Side-chain edits to a minibinder against a MoaD/ThiS family protein

The starting design is an 89-residue helical minibinder that rests its first three helices on a MoaD/ThiS family protein from Chloroflexota. All structures and binding effects described here are predicted by computation, not measured in a laboratory.

Target sequence, possibly one domain of the protein: MPLITVQFYTLWRQYLGVDQVSIEAESLEDALNQIDQRYGAVLKAKLQARGVKVDGKMHDFSMVLLNNTNVRNLKADTLKEGDALRFFPPVMGG

Starting design: DEALLRALKAGDPQMAAFLNFKIMVDDIPDTDDDNEEPIDLLIAFAKNFAGLKNAIRGMIKYAKKKKKTSKRKRQFTRLINALKKILAQ

Folding the sequences together gives this model.
């Protein structure tokens, strides 16, 4: 399984208290689901306490880059050893 | 950051894009090193907002301001040039 680095930026870094974590994941979908399982509920609770309601999994209400490419623009589900998966608050409202 | 949260609550994509960028720039260590990754990421981030012209103009203005006192002047010049390219699209 590729070992990848997952990074949290700006408000996500502040609310989670985590700059980055390393995870092993066999695919992009696997990585996104692992991150949602670990941080999704905590992040939703923090947002809801501040009056922001979000729906779906963490990657549904985040902007997510694999390395320097928005995951919405990717066709493949492949990860490579040392990839960086980067999470930002959404810019476009829900 | 309270300002970013307010922009998200208001559904203000121009301000949200700019404030994310500003926070990322402020997080770059002011050290004289040749690691280009932070600048590469800012460029990649900004490309997602090419249609938000006022946000890109704000990013350019902020990057110019940071360049004046930065130990990474060449890197900020590269960022500014890339942002101008995005704005021109």

Binder helix 1 lies against target Leu11, Arg50, Val52 and Pro90. Helix 2 runs from target Val91 and Met92 past Thr10 to a salt bridge with Arg13. Helix 3 covers target strand residues Tyr9, Met63, Arg86 and Phe88 and reaches loop residues Asn68 and Asn70. Each round edits the binder and compares the result with the parent, the best design so far.

Round 1 combines p.Leu5Asp and p.Asp40Thr. Leu5 in helix 1 packs against target Leu11 and Arg50, while Asp40 in helix 3 only grazes target Asn68. The pair underperforms in silico and is dropped. Asp5 trades its packing for a hydrogen bond to target Tyr15, and Thr40 stays peripheral. A carboxylate probably suits this nonpolar spot poorly, although neither edit is isolated.

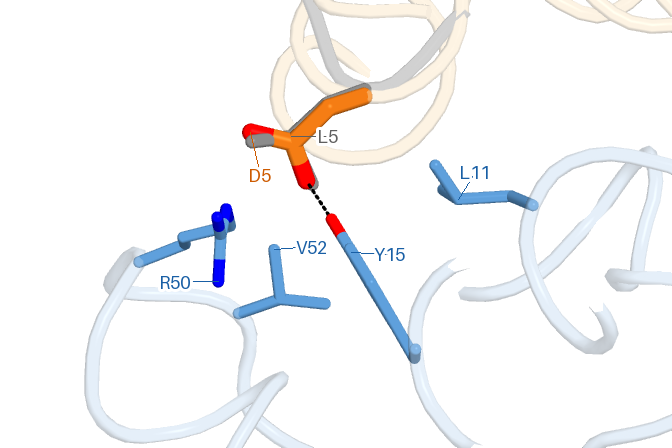
The p.Leu5Asp edit is shown with the old side chain in gray, the new one in orange, and target Leu11, Tyr15, Arg50 and Val52 in blue. Here and below, any dashes link polar atoms that lie close in one sampled model; the description keeps to bonds found in a majority of the models.

Round 2 makes p.Leu5Pro, p.Leu41Asn and p.Phe49Trp. Leu5 touches target Leu11 and Arg50. In helix 3, Leu41 sits on target Tyr9, Arg86 and Phe88, and Phe49 on target Met63 and Val91. The variant is expected to be a weaker binder, so the parent stands. Pro5 and Trp49 keep the same partners, while Asn41 hydrogen-bonds to target Tyr9 and Arg86 but leaves Phe88. Lost nonpolar cover or proline strain in helix 1 could be responsible.

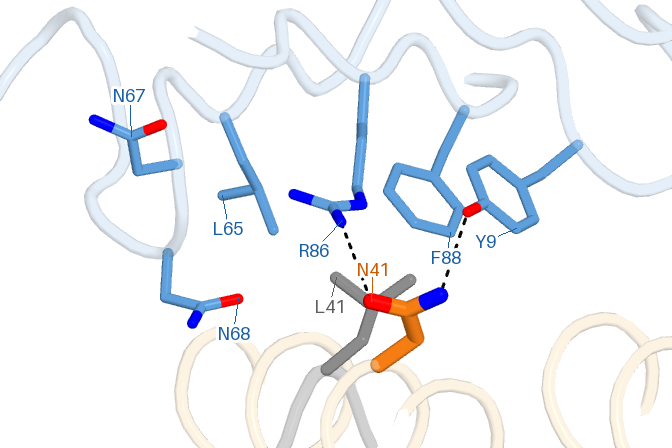
The p.Leu41Asn edit appears with target Tyr9, Arg86 and Phe88.

Round 3 introduces p.Leu41Thr, p.Phe45His and p.Phe49Met, replacing three helix 3 residues that together cover target Tyr9, Met63, Arg86, Phe88 and Val91. The set is computed to be unfavorable and is not kept. Thr41 no longer packs against target Arg86, while His45 and Met49 retain their positions' contacts. Smaller, more polar residues at 41 and 45 may bury the target strands less well.

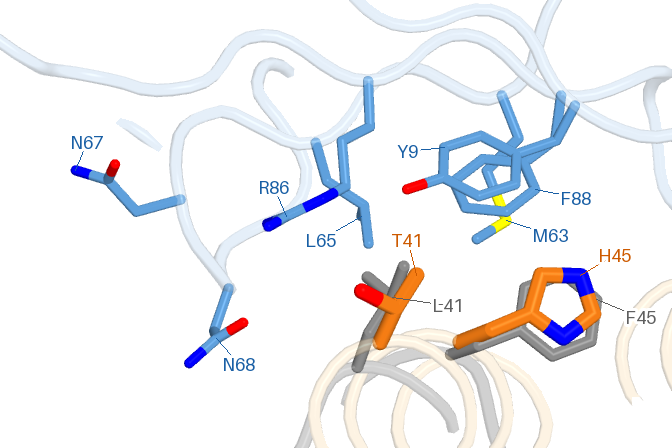
The p.Leu41Thr and p.Phe45His edits are drawn beside target Tyr9, Met63, Arg86 and Phe88.

Round 4 tests p.Pro13Met, p.Asn20Thr and p.Leu41Tyr. In helix 2, Pro13 rests on target Val91 and Met92, and Asn20 hydrogen-bonds to target Thr10. Leu41 lies on the target strands. This design is expected to be a far weaker binder and is discarded. The prediction cannot place it reliably on the target, so no contacts are available to explain the result.

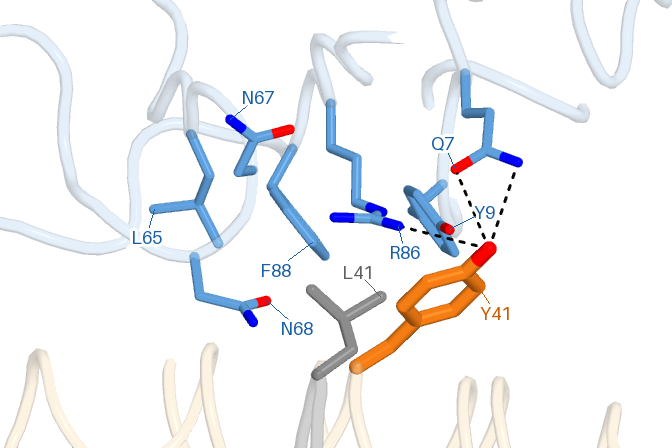
The p.Leu41Tyr edit is shown with target Tyr9, Arg86 and Phe88.

Round 5 makes p.Leu5Val alone, shortening the side chain that meets target Leu11 and Arg50. It outperforms in silico and becomes the parent. Val5 keeps both contacts, and binder Leu8 gains target Val52. Binder Lys9 moves from target Val52 to Gly51, giving up a hydrogen bond to the Arg50 backbone. A compact nonpolar residue may let helix 1 settle more snugly.

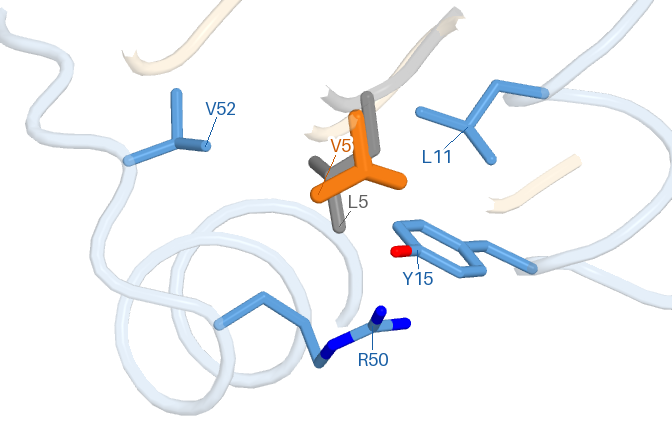
The p.Leu5Val edit sits among target Leu11, Tyr15, Arg50 and Val52.

Round 6 brings together p.Glu2Asp, p.Leu41Phe and p.Asn48Ser. Glu2 forms a salt bridge with target Arg50, and Leu41 covers target Tyr9, Arg86 and Phe88. Asn48 touches target Met63 and hydrogen-bonds to Asn70. The combination is computed to be strongly unfavorable and is set aside. Asp2 keeps the bridge and Phe41 adds target Leu65, but Ser48 loses both the bond and firm packing. That loss, or crowding by the ring at 41, is a plausible cause.

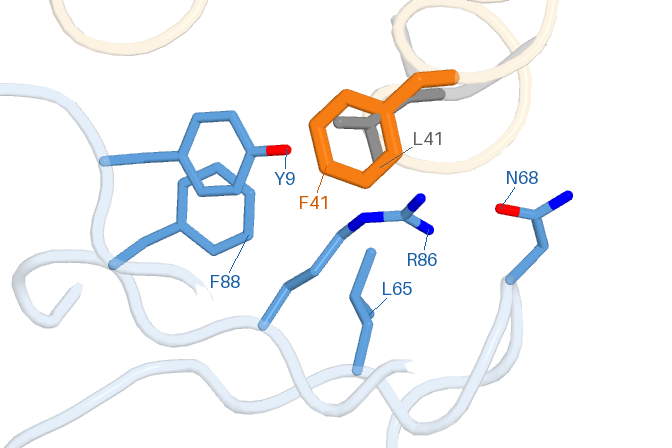
The p.Leu41Phe edit is drawn with target Tyr9, Leu65, Arg86 and Phe88.

Round 7 pairs p.Glu37Asp and p.Ala44Val in helix 3. Glu37 has no lasting target contact, and Ala44 lies against target Asn68. The design underperforms in silico, leaving the parent in place. Asp37 remains unengaged and Val44 still meets target Asn68, but binder Leu41 loses target Phe88. Valine may be too bulky here, though the contacts offer little evidence.

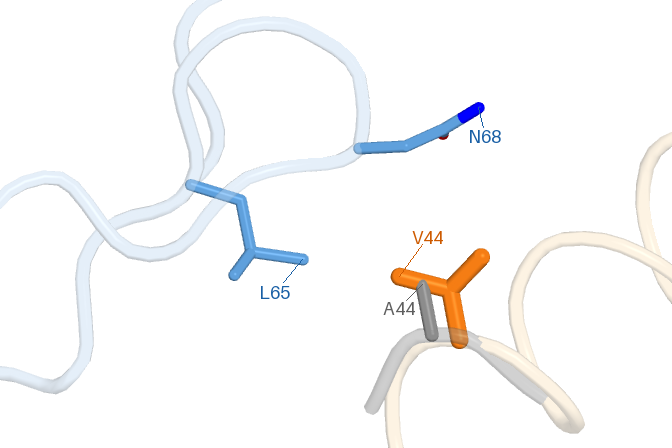
The p.Ala44Val edit appears next to target Leu65 and Asn68.

Round 8 makes p.Ala3Leu in helix 1 and p.Lys64Glu in helix 4, where neither residue steadily touches the target. The pair is computed to be roughly neutral and is not adopted. Both new side chains also stay clear of the interface, which probably explains the result.

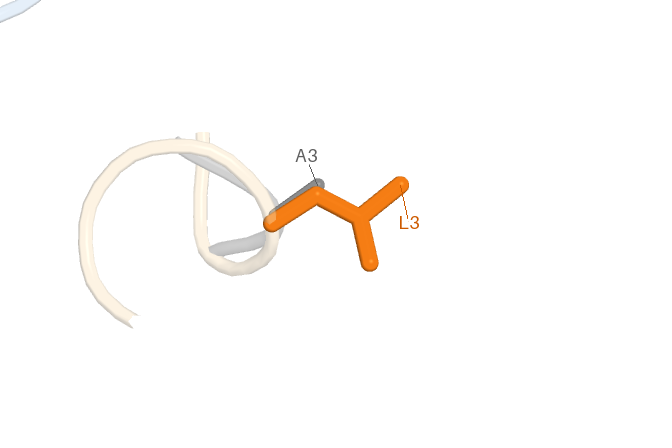
The p.Ala3Leu edit is shown with no target residue near enough to draw.

Round 9 tests p.Asn20Leu, replacing an amide that packs against and hydrogen-bonds to target Thr10. The edit is computed to be unfavorable, and Asn20 stays. Leu20 touches target Thr10 and Pro89 but cannot form the bond. Because the edit stands alone, it suggests that added packing does not compensate for a polar partner to the threonine.

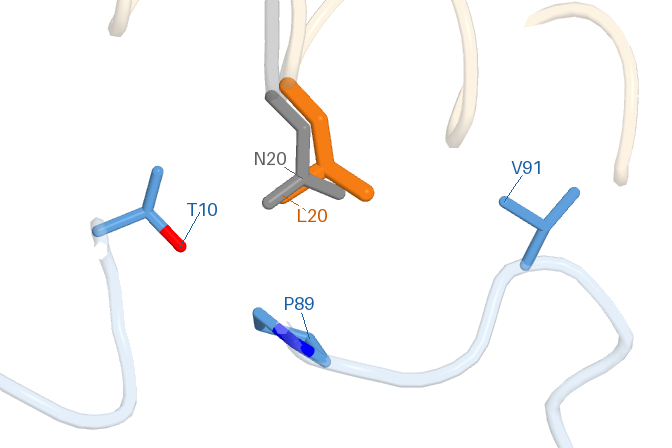
The p.Asn20Leu edit is shown near target Thr10, Pro89 and Val91.

Round 10 combines p.Asp1Thr and p.Val5Ile. The backbone of Asp1 hydrogen-bonds to target Gln14, and Val5 packs against target Leu11 and Arg50. A weaker binder is expected, and neither edit is kept. Thr1 still bonds to target Gln14 and Ile5 keeps both partners, while binder Leu41 loses target Phe88. A tight fit at position 5 would agree with round 5, but the lost charge at position 1 could also matter.

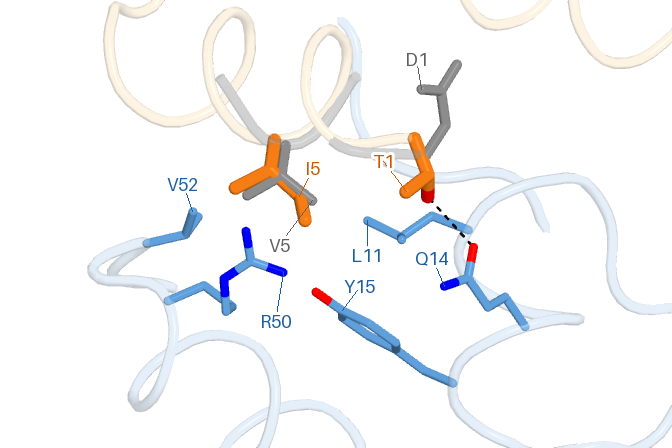
The p.Val5Ile and p.Asp1Thr edits appear with target Leu11, Gln14 and Arg50.

Round 11 makes p.Phe49Leu, removing the ring that lies on target Met63 and Val91. It performs about like the parent in silico and is not retained. Leu49 reaches the same two residues, while gains and losses elsewhere appear to cancel. An aromatic ring seems unnecessary here.

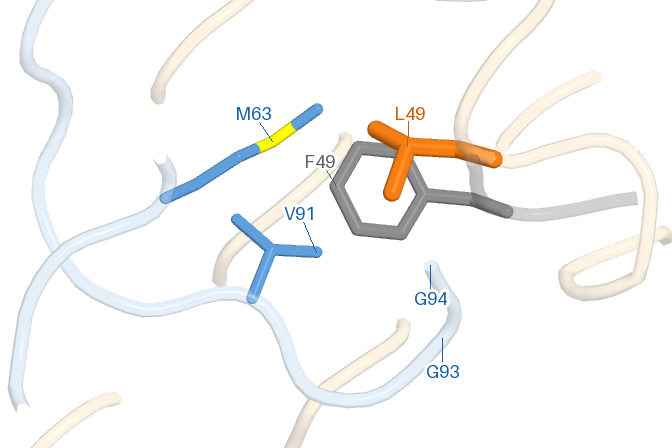
The p.Phe49Leu edit is drawn with target Met63 and Val91.

Round 12 changes helix 2 with p.Pro13Ser, p.Ala16Val and p.Asn20Gln. In the parent, Pro13 touches target Met92, Ala16 touches target Val91, and Asn20 bonds to target Thr10. The design is expected to be a stronger binder, and all three edits carry forward. Ser13 hydrogen-bonds to the target Met92 backbone, and Val16 packs against target Val91. Gln20 keeps the bond to target Thr10 while packing against Pro89 and bonding to its backbone. Pairing with the loop's exposed backbone may help, although no single edit can be credited.

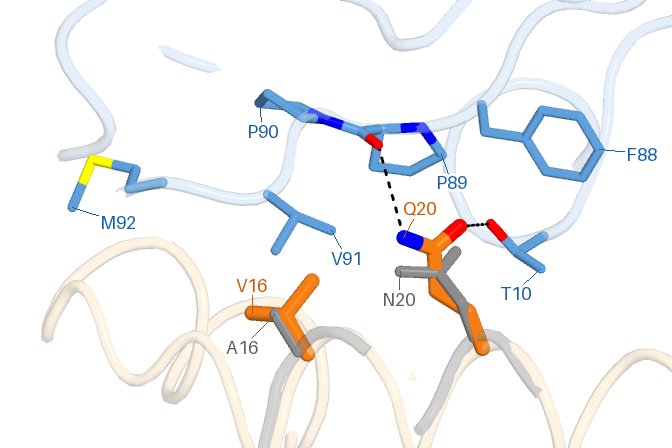
The p.Asn20Gln and p.Ala16Val edits face target Thr10, Pro89, Val91 and Met92.

Round 13 tests p.Asn48Gln, lengthening the amide that touches target Met63 and bonds to Asn70. Binding is expected to be about unchanged, so Asn48 remains. Gln48 preserves both interactions and adds target Leu65, suggesting that either amide fits.

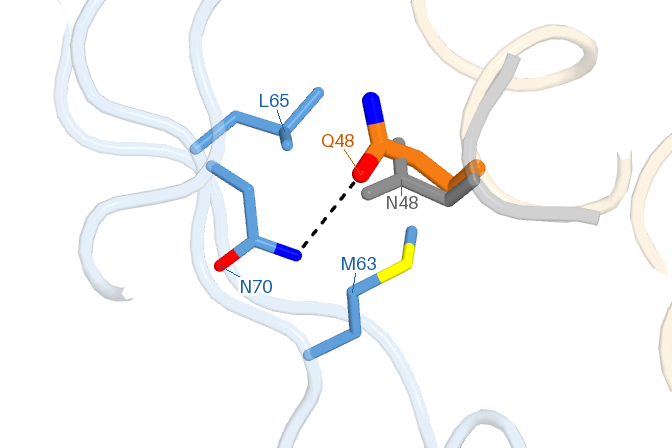
The p.Asn48Gln edit is shown with target Met63, Leu65 and Asn70.

Round 14 makes p.Lys9Arg, p.Ala44Gly and p.Phe49Leu. Lys9 rests on target Gly51, Ala44 on target Asn68, and Phe49 on target Met63 and Val91. The set is computed to make little difference and is not taken up. Arg9 adds a hydrogen bond to the target Arg50 backbone, Gly44 makes only slight contact, and Leu49 keeps just target Val91. Binder Asn48 shifts its bond from target Asn70 to the Asn68 backbone. These changes may offset one another.

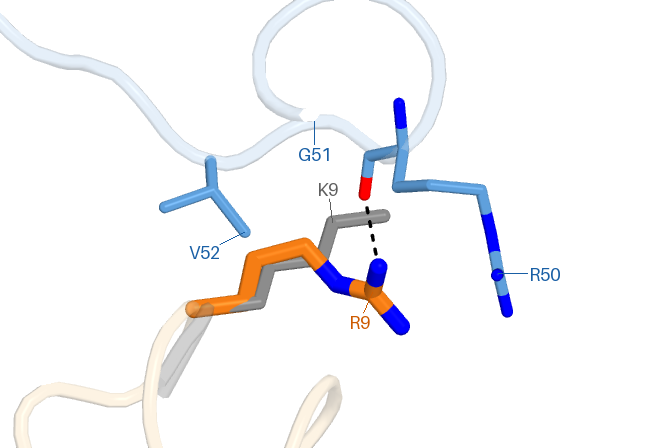
The p.Lys9Arg edit appears beside target Arg50, Gly51 and Val52.

Round 15 pairs p.Asp1Glu and p.Leu4Ser. Asp1 bonds through its backbone to target Gln14, and Leu4 brushes target Thr10 and Leu11. The variant underperforms by a wide margin in silico and is dropped. Glu1 loses the bond, Ser4 has no stable contact, and binder Leu8 and Gln20 lose their packing and backbone bond, respectively, to target Pro89. The start of helix 1 may anchor the binder more than its light contacts imply.

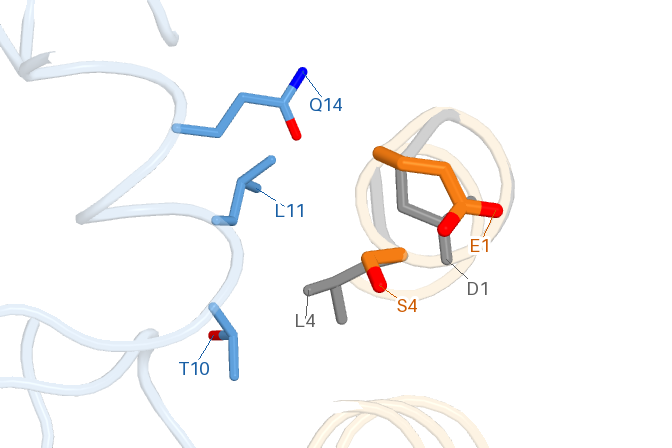
The p.Asp1Glu and p.Leu4Ser edits are drawn with target Thr10, Leu11 and Gln14.

Round 16 combines p.Lys9Ala and p.Phe49His, replacing residues that touch target Gly51 and target Met63 and Val91, respectively. The pair is computed to be favorable and becomes the parent. Ala9 makes only faint contact, and His49 keeps both partners. Binder Leu4, Val5 and Leu8 gain target Leu11, Tyr15 and Trp12, respectively, though Leu8's packing and Gln20's backbone bond to target Pro89 disappear. Trimming the lysine may let helix 1 seat better, but the two edits are not separated.

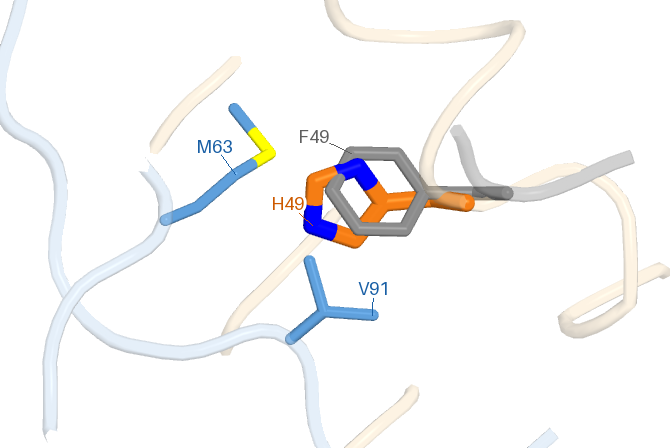
The p.Phe49His edit is shown against target Met63 and Val91.

Round 17 makes p.Leu52Phe at a binder loop residue that just reaches target Met92. It is roughly level with the parent in silico and is not adopted. Phe52 packs against target Val91, while binder Leu8 and Ser13 lose target Met92, apparently an even exchange.

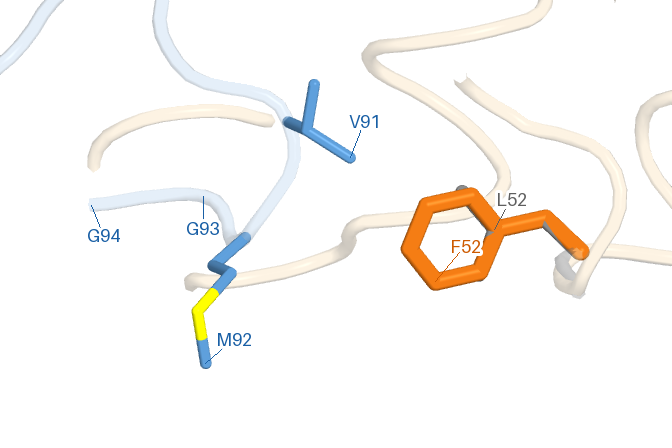
The p.Leu52Phe edit appears near target Val91 and Met92.

The best design overall comes from round 16 and carries p.Leu5Val, p.Lys9Ala, p.Pro13Ser, p.Ala16Val, p.Asn20Gln and p.Phe49His. It is expected to be a far stronger binder than the starting design, and its interface is predicted with confidence.

Final design: DEALVRALAAGDSQMVAFLQFKIMVDDIPDTDDDNEEPIDLLIAFAKNHAGLKNAIRGMIKYAKKKKKTSKRKRQFTRLINALKKILAQ

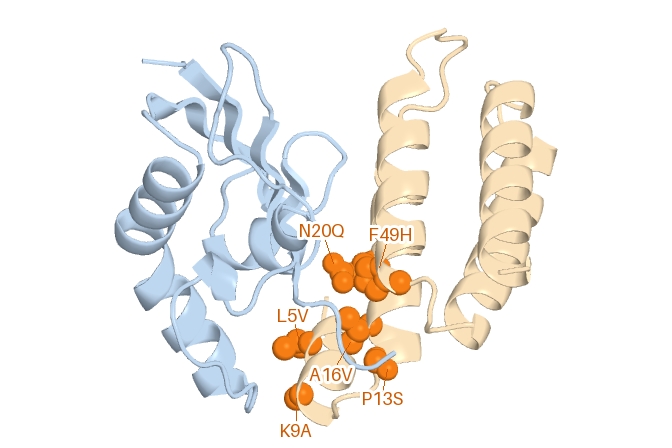
The final complex is shown with the target in pale blue, the binder in pale orange, and side chains that differ from the start as orange spheres.

Against this target, the predictions favor nonpolar packing bordered by well-placed polar groups. In helix 1, they favor compact Val5, with Leu4 and Leu8, against target Leu11, Trp12, Tyr15 and Val52. Asp1 and Glu2 engage target Gln14 and Arg50, and position 9 can be small. In helix 2, they favor an amide at position 20 for target Thr10, with Ser13 and Val16 beside target Met92. Unedited Ile23, Met24 and Asp27 meet target Thr10, Phe88 and Arg13. In helix 3, they favor Leu41 and Phe45 over target Phe88 and the neighboring strands, a small residue at 44, and an amide at 48 for target Asn70. Position 49 accepts phenylalanine, leucine or histidine.

The predictions argue against leucine at binder positions 5 and 20. Less certainly, because these changes appear only in combinations, they also disfavor replacing Leu41, placing aspartate, proline or isoleucine at 5, shortening 48 to serine, and altering Asp1 and Leu4 together.